The starting design is a nanobody against a bacterial aspartyl/asparaginyl/proline hydroxylase domain-containing protein, and it sits against the target's strands using CDR2 and CDR3. Every structure and outcome here comes from computation, and none from an experiment.

Target: MSFLSAFAEEQGGELSRAKLVSLPPGHRVYPHIDRGEYYALRNRYHLVLQAGAGSWLKTADETVHMQEGELWWFDNKSIHEAFNGTDTDRIHFIFDLKPGATND

Starting design: QVQLVESGGGSVQAGGSLRLSCAASGRTVSDISMAWFRQAPGKERENVAVILPFMGVTYYAESVKGRFTISRDNAKNTVYLQMNSLKPEDTAVYYCAASTSLDYDIGDPNGYDYWGQGTQVTVSS

Here is the predicted structure of the unmutated complex.
């Protein structure tokens, strides 16, 4: 059983979009909210494939460094931003799970 | 700059197995996304399986999950699709694809910039 299938089953969610996303050296994702019904119905996860020590995510409450190999969830319906202060690409595998109708 | 050559297609009865191979040149298969797509007559090309660069996380279309396995052999620079418990609805031309992009939807054929010629898989009832 693949990691994604096992994780989706464990969370009781249906896999929706799955994307590879990079943030080049010195680039940022400016403060924003993931808007719309698609995002409102889904939880977005980040699996960190590559990230240097100077790469960070800022949410309303905290600034964090998401390390390579980590699986993260954060509230993408609240304001968030990111910066890659390193000399390598930040590469994340991003996937969305739509929770089932069950009371999980 | 990436070339992909598929092999291993053919005819098989329902319940049978086939293994497709995709020999790559020009790039190391572990540094790029590799995928299998298929296209049945009258239908759009659809993603079957993806193997991501680096850690090799895999993704499968729901219709093949549990029956198909994508894998890679870095020494041979080759990606495989092991297809078990084949059904007539698996009949299609199967394409190996590669993406050097680091920003794309992994199931979208438009995100893949290199394609093989395709290999026919036919599953008889």
């Amino acid at each position: 059983m693949s990691f994604l299938s096992a994780f989706a089953e464990e969370q009781g969610g249906e896999l929706s979009r799955a994307k590879l996303v990079s943030l080049p050296p010195g680039h940022r994702v400016y403060p924003h909210i993931d808007r719309g019904e698609y995002y409102a119905l889904r939880n977005r996860y980040h699996l960190v494939l590559q990230a240097g020590a100077g790469s960070w995510l800022k949410t309303a409450d905290e600034t964090v460094h998401m390390q390579e190999g980590e699986l993260w969830w954060f509230d993408n319906k609240s304001i968030h931003e990111a910066f890659n202060g390193t000399d390598t690409d930040r590469i994340h595998f991003i996937f969305d799970l739509k929770p089932g109708a069950t009371n999980d | 700059q990436v070339q992909l050559v598929e092999s291993g297609g053919g005819s098989v009865q329902a319940g049978g197995s086939l293994r497709l191979s995709c020999a790559a040149s020009g790039r190391t298969v572990s540094d790029i996304s590799m995928a299998w797509f298929r296209q049945a007559p009258g239908k759009e090309r659809e993603n079957v399986a993806v193997i991501l660069p680096f850690m090799g996380v895999t993704y499968y279309a729901e219709s093949v999950k549990g029956r198909f396995t994508i894998s890679r052999d870095n020494a041979k620079n080759t990606v495989y699709l092991q297809m078990n418990s084949l059904k007539p609805e698996d009949t299609a031309v199967y394409y190996c694809a590669a993406s050097t992009s680091l920003d794309y939807d992994i199931g979208d054929p438009n995100g893949y910039d290199y394609w093989g010629q395709g290999t026919q898989v036919t599953v008889s009832s």

Residues are numbered sequentially along each chain, not by an antibody scheme. The binder's CDR2 covers a hydrophobic patch that includes target Leu47, Leu49, Ile91 and Phe93. In CDR3, Leu102, Tyr104 and Ile106 make backbone hydrogen bonds with target Ser22, Leu20 and Ala18, respectively.

The first candidate makes the edit Leu52Pro in CDR2, where the leucine rests against target Phe93. It is a far poorer predicted binder than the start, with no reliable placement on the target. Proline restricts the backbone, and a second one beside binder Pro53 may distort the loop.

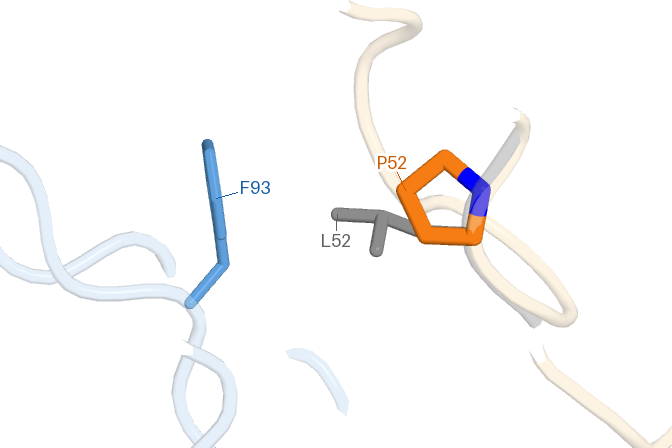
Leu52Pro beside target Phe93, with the old side chain in gray, the new one in orange and target residues in blue. These views use one predicted model apiece and draw its polar contacts as dashes; the discussion ignores those that don't recur across predictions.

Val57Leu and Ser101Thr come together. The valine contacts target Leu47, while the serine only grazes target Leu20. This candidate scores far below the start, and its position is uncertain. Both edits add bulk and could crowd the interface, but their effects cannot be separated.

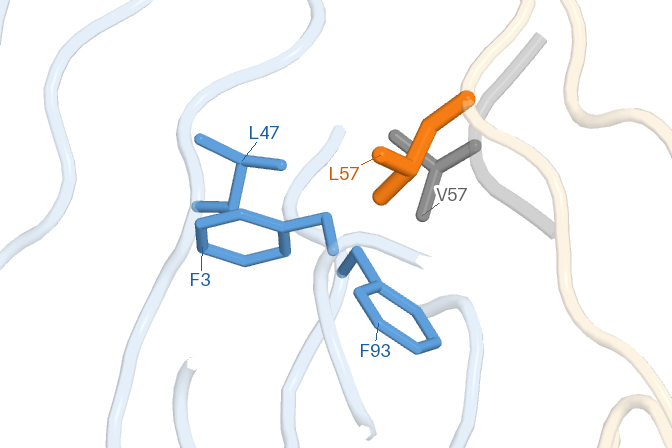
Val57Leu with target Phe3, Leu47 and Phe93.

Phe54Leu replaces a CDR2 ring that lies against target Leu49 and Ile91. The candidate is predicted to bind better and becomes the running best. Leu54 keeps the Leu49 contact and gives up Ile91, while binder Val57 now reaches target Phe93. A smaller hydrophobic side chain may let the loop settle more comfortably.

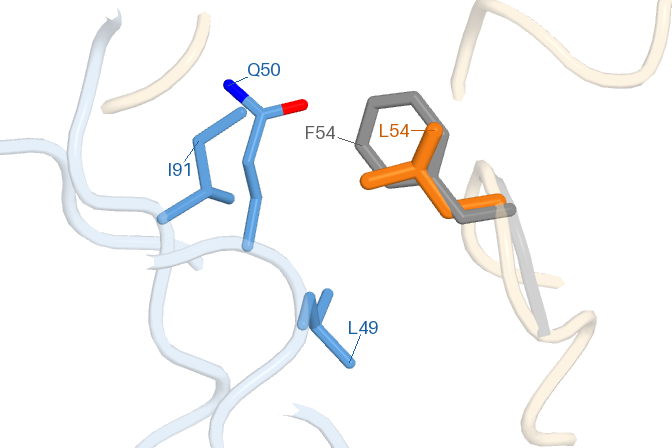
Phe54Leu with target Leu49, Gln50 and Ile91.

The next candidate combines Ser33Arg with Ile106Gly. Ser33, in CDR1, brushes target Leu20, and Ile106 adds contacts with target Ala18, Lys19 and Phe93 to its backbone bond. Predicted binding is far worse, and no dependable pose emerges. Either a bulky charge near Leu20 or the loss of the isoleucine's packing could be responsible.

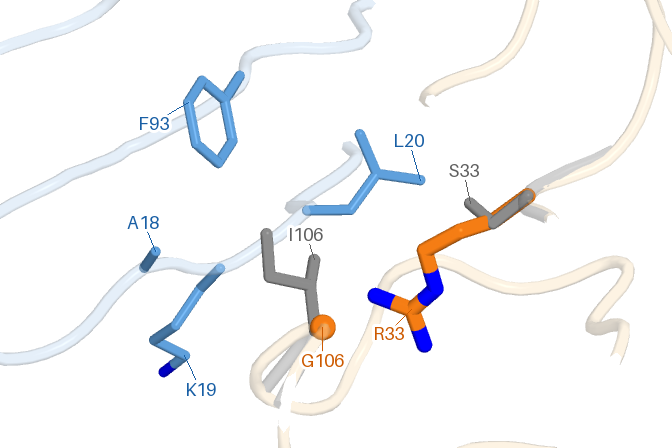
Ile106Gly and Ser33Arg with target Ala18, Lys19, Leu20 and Phe93.

Ser33Thr alone adds a methyl group to that same serine at the edge of target Leu20. The result scores far below the running best and cannot be placed with confidence. So light a contact does not explain this, though the position may have little room for branching.

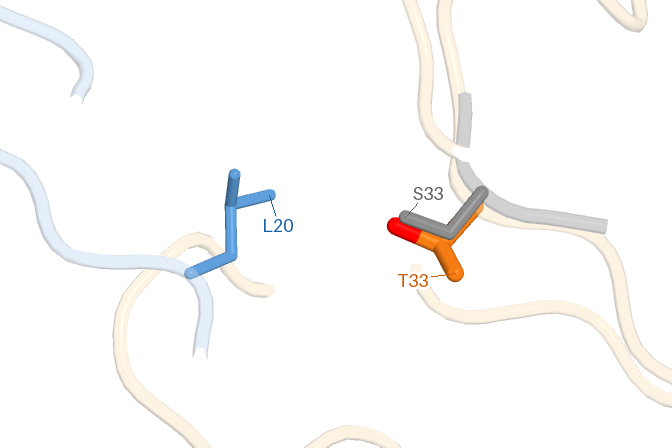
Ser33Thr beside target Leu20.

Leu54Tyr puts a phenol ring where the leucine meets target Leu49. This is a far poorer predicted binder, without a settled pose. Phenylalanine was accommodated here, so the added hydroxyl, with its length and polarity, may be the difficulty.

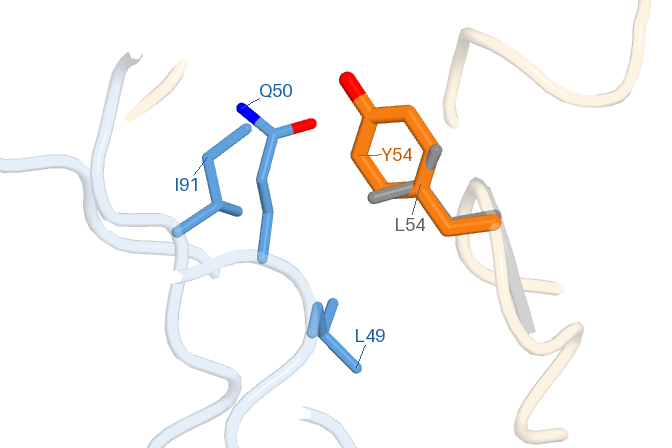
Leu54Tyr with target Leu49, Gln50 and Ile91.

In CDR3, Tyr104Trp changes a residue that meets target Leu20 through both its ring and its backbone. The candidate is predicted to bind far worse, and its placement is unreliable. The larger indole may not fit while the backbone stays paired with the target strand.

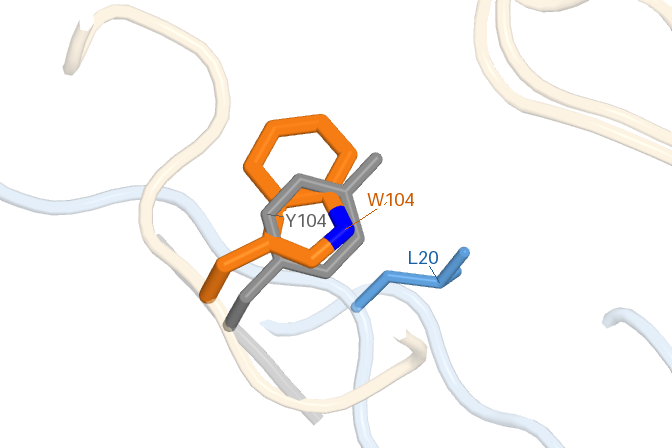
Tyr104Trp beside target Leu20.

Tyr104Phe removes the hydroxyl from the same ring against target Leu20. It scores far above the running best and takes its place. Phe104 retains both interactions with Leu20, and neighboring binder Asp103 now touches target Val21 and Ser22 and hydrogen-bonds to the Ser22 backbone. Shedding a polar group in hydrophobic surroundings plausibly lets the loop sit closer.

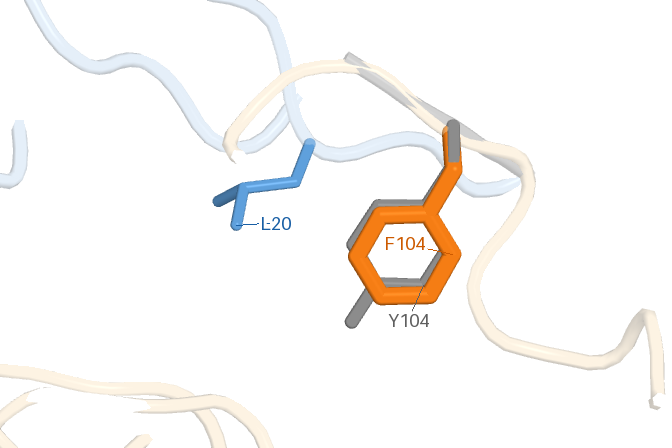
Tyr104Phe beside target Leu20.

Leu102Phe is paired with Phe104Leu. At this stage Leu102 has backbone bonds to target Val21 and Ser22 and leans on Ser22 and Ile91, while Phe104 bonds to and covers target Leu20. The pair scores about level with the running best, which stays. Both positions keep their backbone bonds, but Phe102 loses its packing against Ser22 and Leu104 against Leu20, and binder Val57 and Asp103 also shed contacts. The backbone pairing may matter more than this packing, although the edits could offset each other.

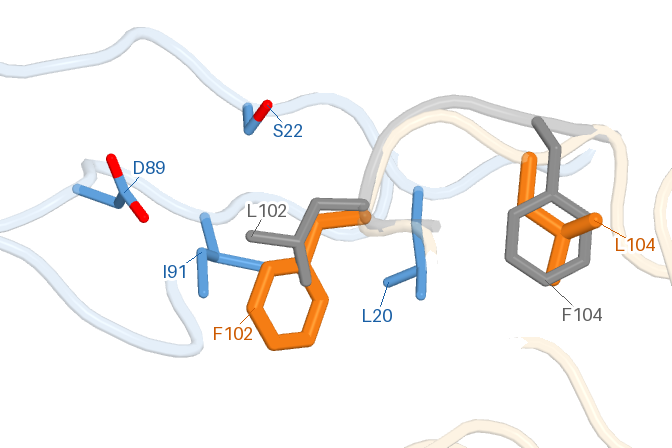
Leu102Phe and Phe104Leu with target Leu20, Ser22, Asp89 and Ile91.

Back in CDR2, Leu52Ala and Leu54Ile alter the residues touching target Phe93 and Leu49, respectively. Together they give a better predicted binder, and both are carried forward. Each new residue keeps its predecessor's partner. Binder Met55 regains target Leu47, and Val57 trades Leu47 for target Leu4, while Leu102 and Asp103 lose some packing. A trimmer loop may fit the patch better, but neither edit can be credited alone.

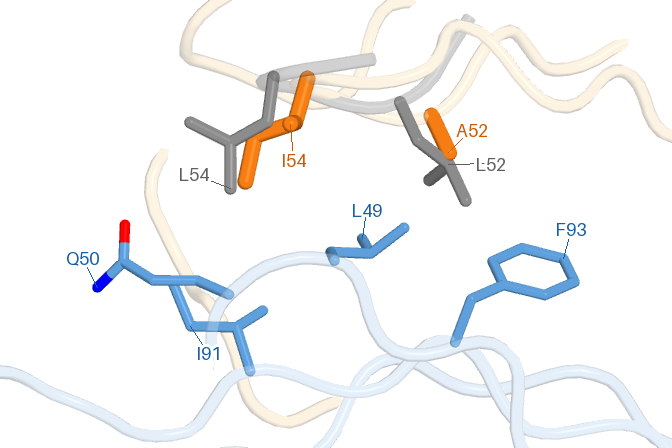
Leu54Ile and Leu52Ala with target Leu49, Gln50, Ile91 and Phe93.

Ser33Lys and Phe104Glu introduce two charges near target Leu20, which the serine skims and the phenylalanine now holds through its backbone bond. The candidate falls far below the running best, with no trustworthy pose. Charges are costly to bury beside a leucine, and position 33 has already proved sensitive, so either edit may be at fault.

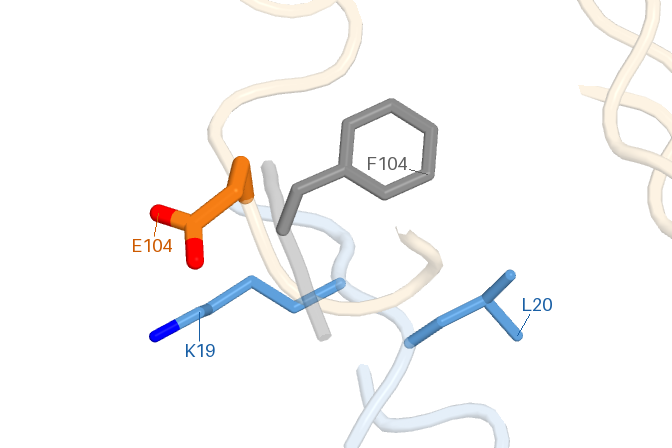
Phe104Glu with target Lys19 and Leu20.

Ile106Val shortens the side chain that contacts target Ala18, Lys19 and Phe93. Predicted binding is essentially unchanged, and the running best keeps isoleucine. Valine preserves those contacts and the backbone bond to Ala18. Binder Val57 recovers target Leu47 and Tyr59 bonds to the backbone of target Ser16, without evident benefit. The isoleucine's extra carbon appears dispensable.

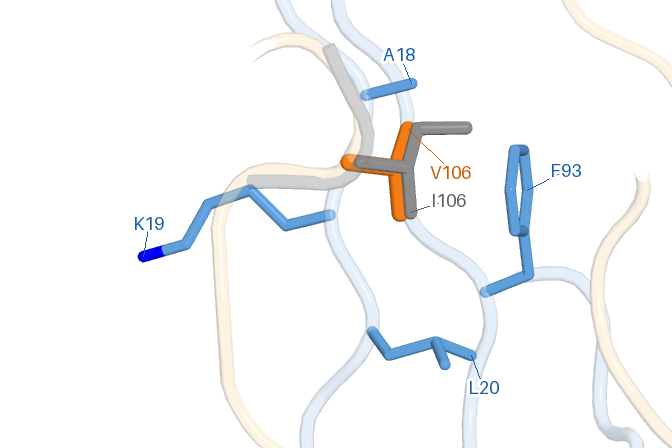
Ile106Val with target Ala18, Lys19, Leu20 and Phe93.

Met55Asp changes the CDR2 residue that spans target Leu47, Leu49 and Gly69. This candidate is predicted to bind far worse and finds no convincing position. A short, charged side chain probably cannot replace methionine's flexible, nonpolar reach across the two leucines.

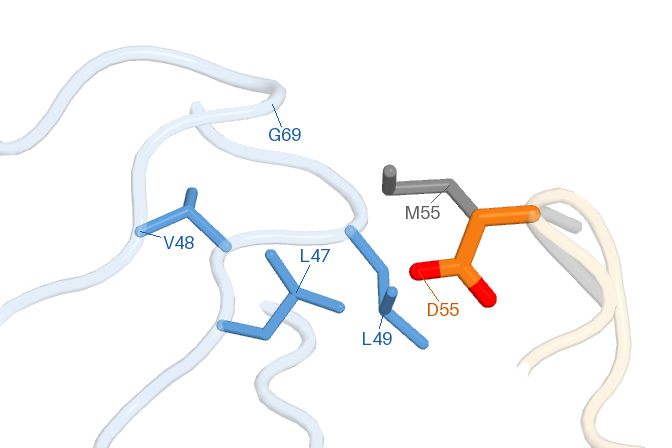
Met55Asp with target Leu47, Val48, Leu49 and Gly69.

Ile54Asn places an amide where the isoleucine touches target Leu49. It scores below the running best. Asn54 still contacts Leu49 and adds a hydrogen bond to its backbone, and binder Val57 and Leu102 recover contacts with target Leu47 and Ser22. The new bond apparently does not repay the cost of a polar group on this hydrophobic patch.

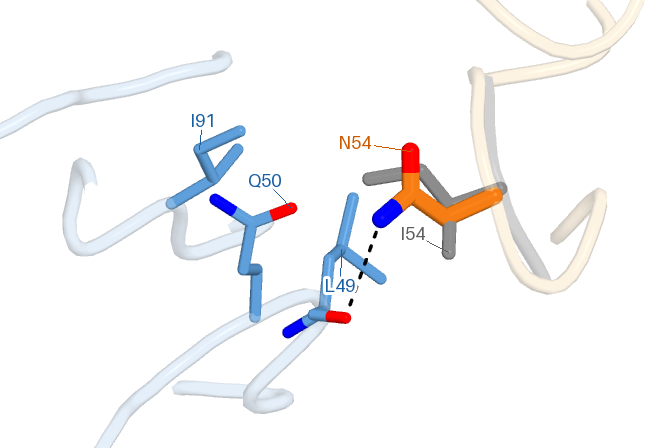
Ile54Asn with target Leu49, Gln50 and Ile91.

Leu102Arg replaces a residue that rests on target Ile91 and pairs its backbone with target Val21 and Ser22. The score is much the same, so leucine stays. Arg102 maintains all of these interactions. Its aliphatic stem probably stands in for leucine while the charge remains exposed to solvent.

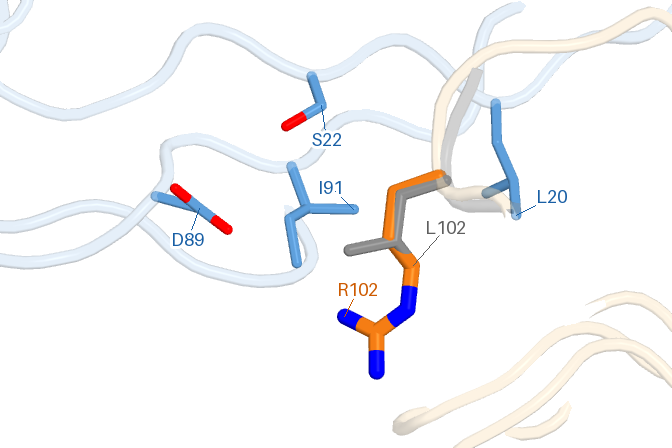
Leu102Arg with target Leu20, Ser22, Asp89 and Ile91.

Ile54Tyr brings a ring to the contact with target Leu49, this time with alanine at binder position 52. The candidate is a poorer predicted binder than the running best. Tyr54 reaches both Leu49 and Ile91, as the original phenylalanine did, but the wider contact brings no gain. This again suggests that the site prefers a compact, nonpolar side chain.

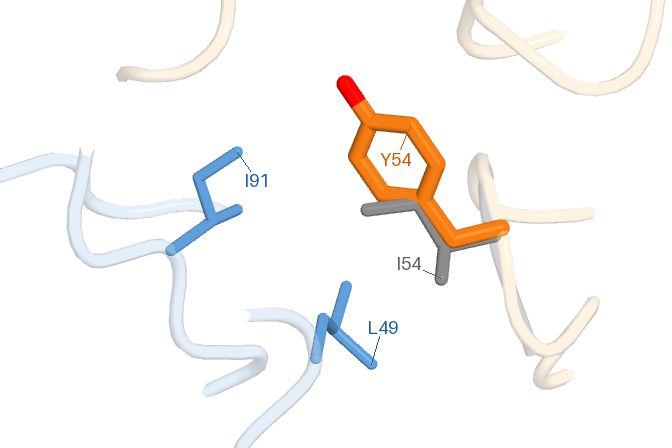
Ile54Tyr with target Leu49 and Ile91.

The best design overall carries Leu52Ala, Phe54Ile and Tyr104Phe. It is predicted to bind far better than the start, and its modelled interface is confident.

Final design: QVQLVESGGGSVQAGGSLRLSCAASGRTVSDISMAWFRQAPGKERENVAVIAPIMGVTYYAESVKGRFTISRDNAKNTVYLQMNSLKPEDTAVYYCAASTSLDFDIGDPNGYDYWGQGTQVTVSS

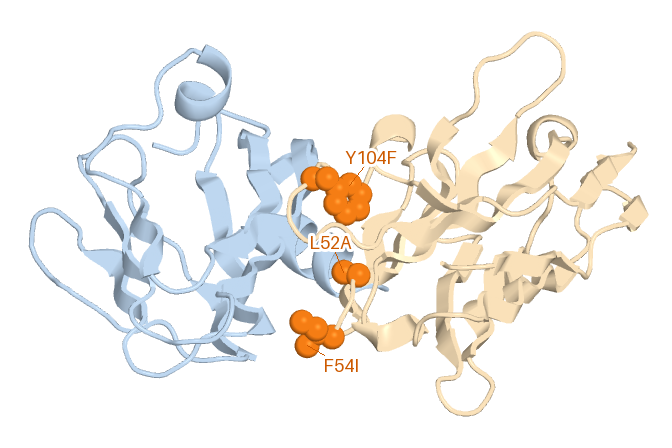
The whole final complex, with the target in pale blue, the binder in pale orange and the side chains that differ from the start as orange spheres.

The predictions favor a binder that pairs its CDR3 backbone with the target strand from Ala18 to Ser22 and covers the adjoining hydrophobic patch with CDR2. In CDR3, position 104 favors phenylalanine over tyrosine or tryptophan, with leucine tolerated in a paired edit. Position 106 takes isoleucine or valine against target Ala18, Lys19 and Phe93, while position 102 is permissive enough to accept arginine.

In CDR2, the predictions favor leucine or isoleucine at 54 against target Leu49, methionine at 55 across target Leu47 and Leu49, and alanine at 52 when accompanied by Ile54. Binder Pro53, Tyr59 and Tyr60 also contact the target but are untested, and Val57 is changed only in a pair. Serine is the safest choice at 33. The predictions argue against proline at 52, tyrosine or asparagine at 54, and aspartate at 55, and they do not reward extra contacts that come from placing polar groups on the hydrophobic patch.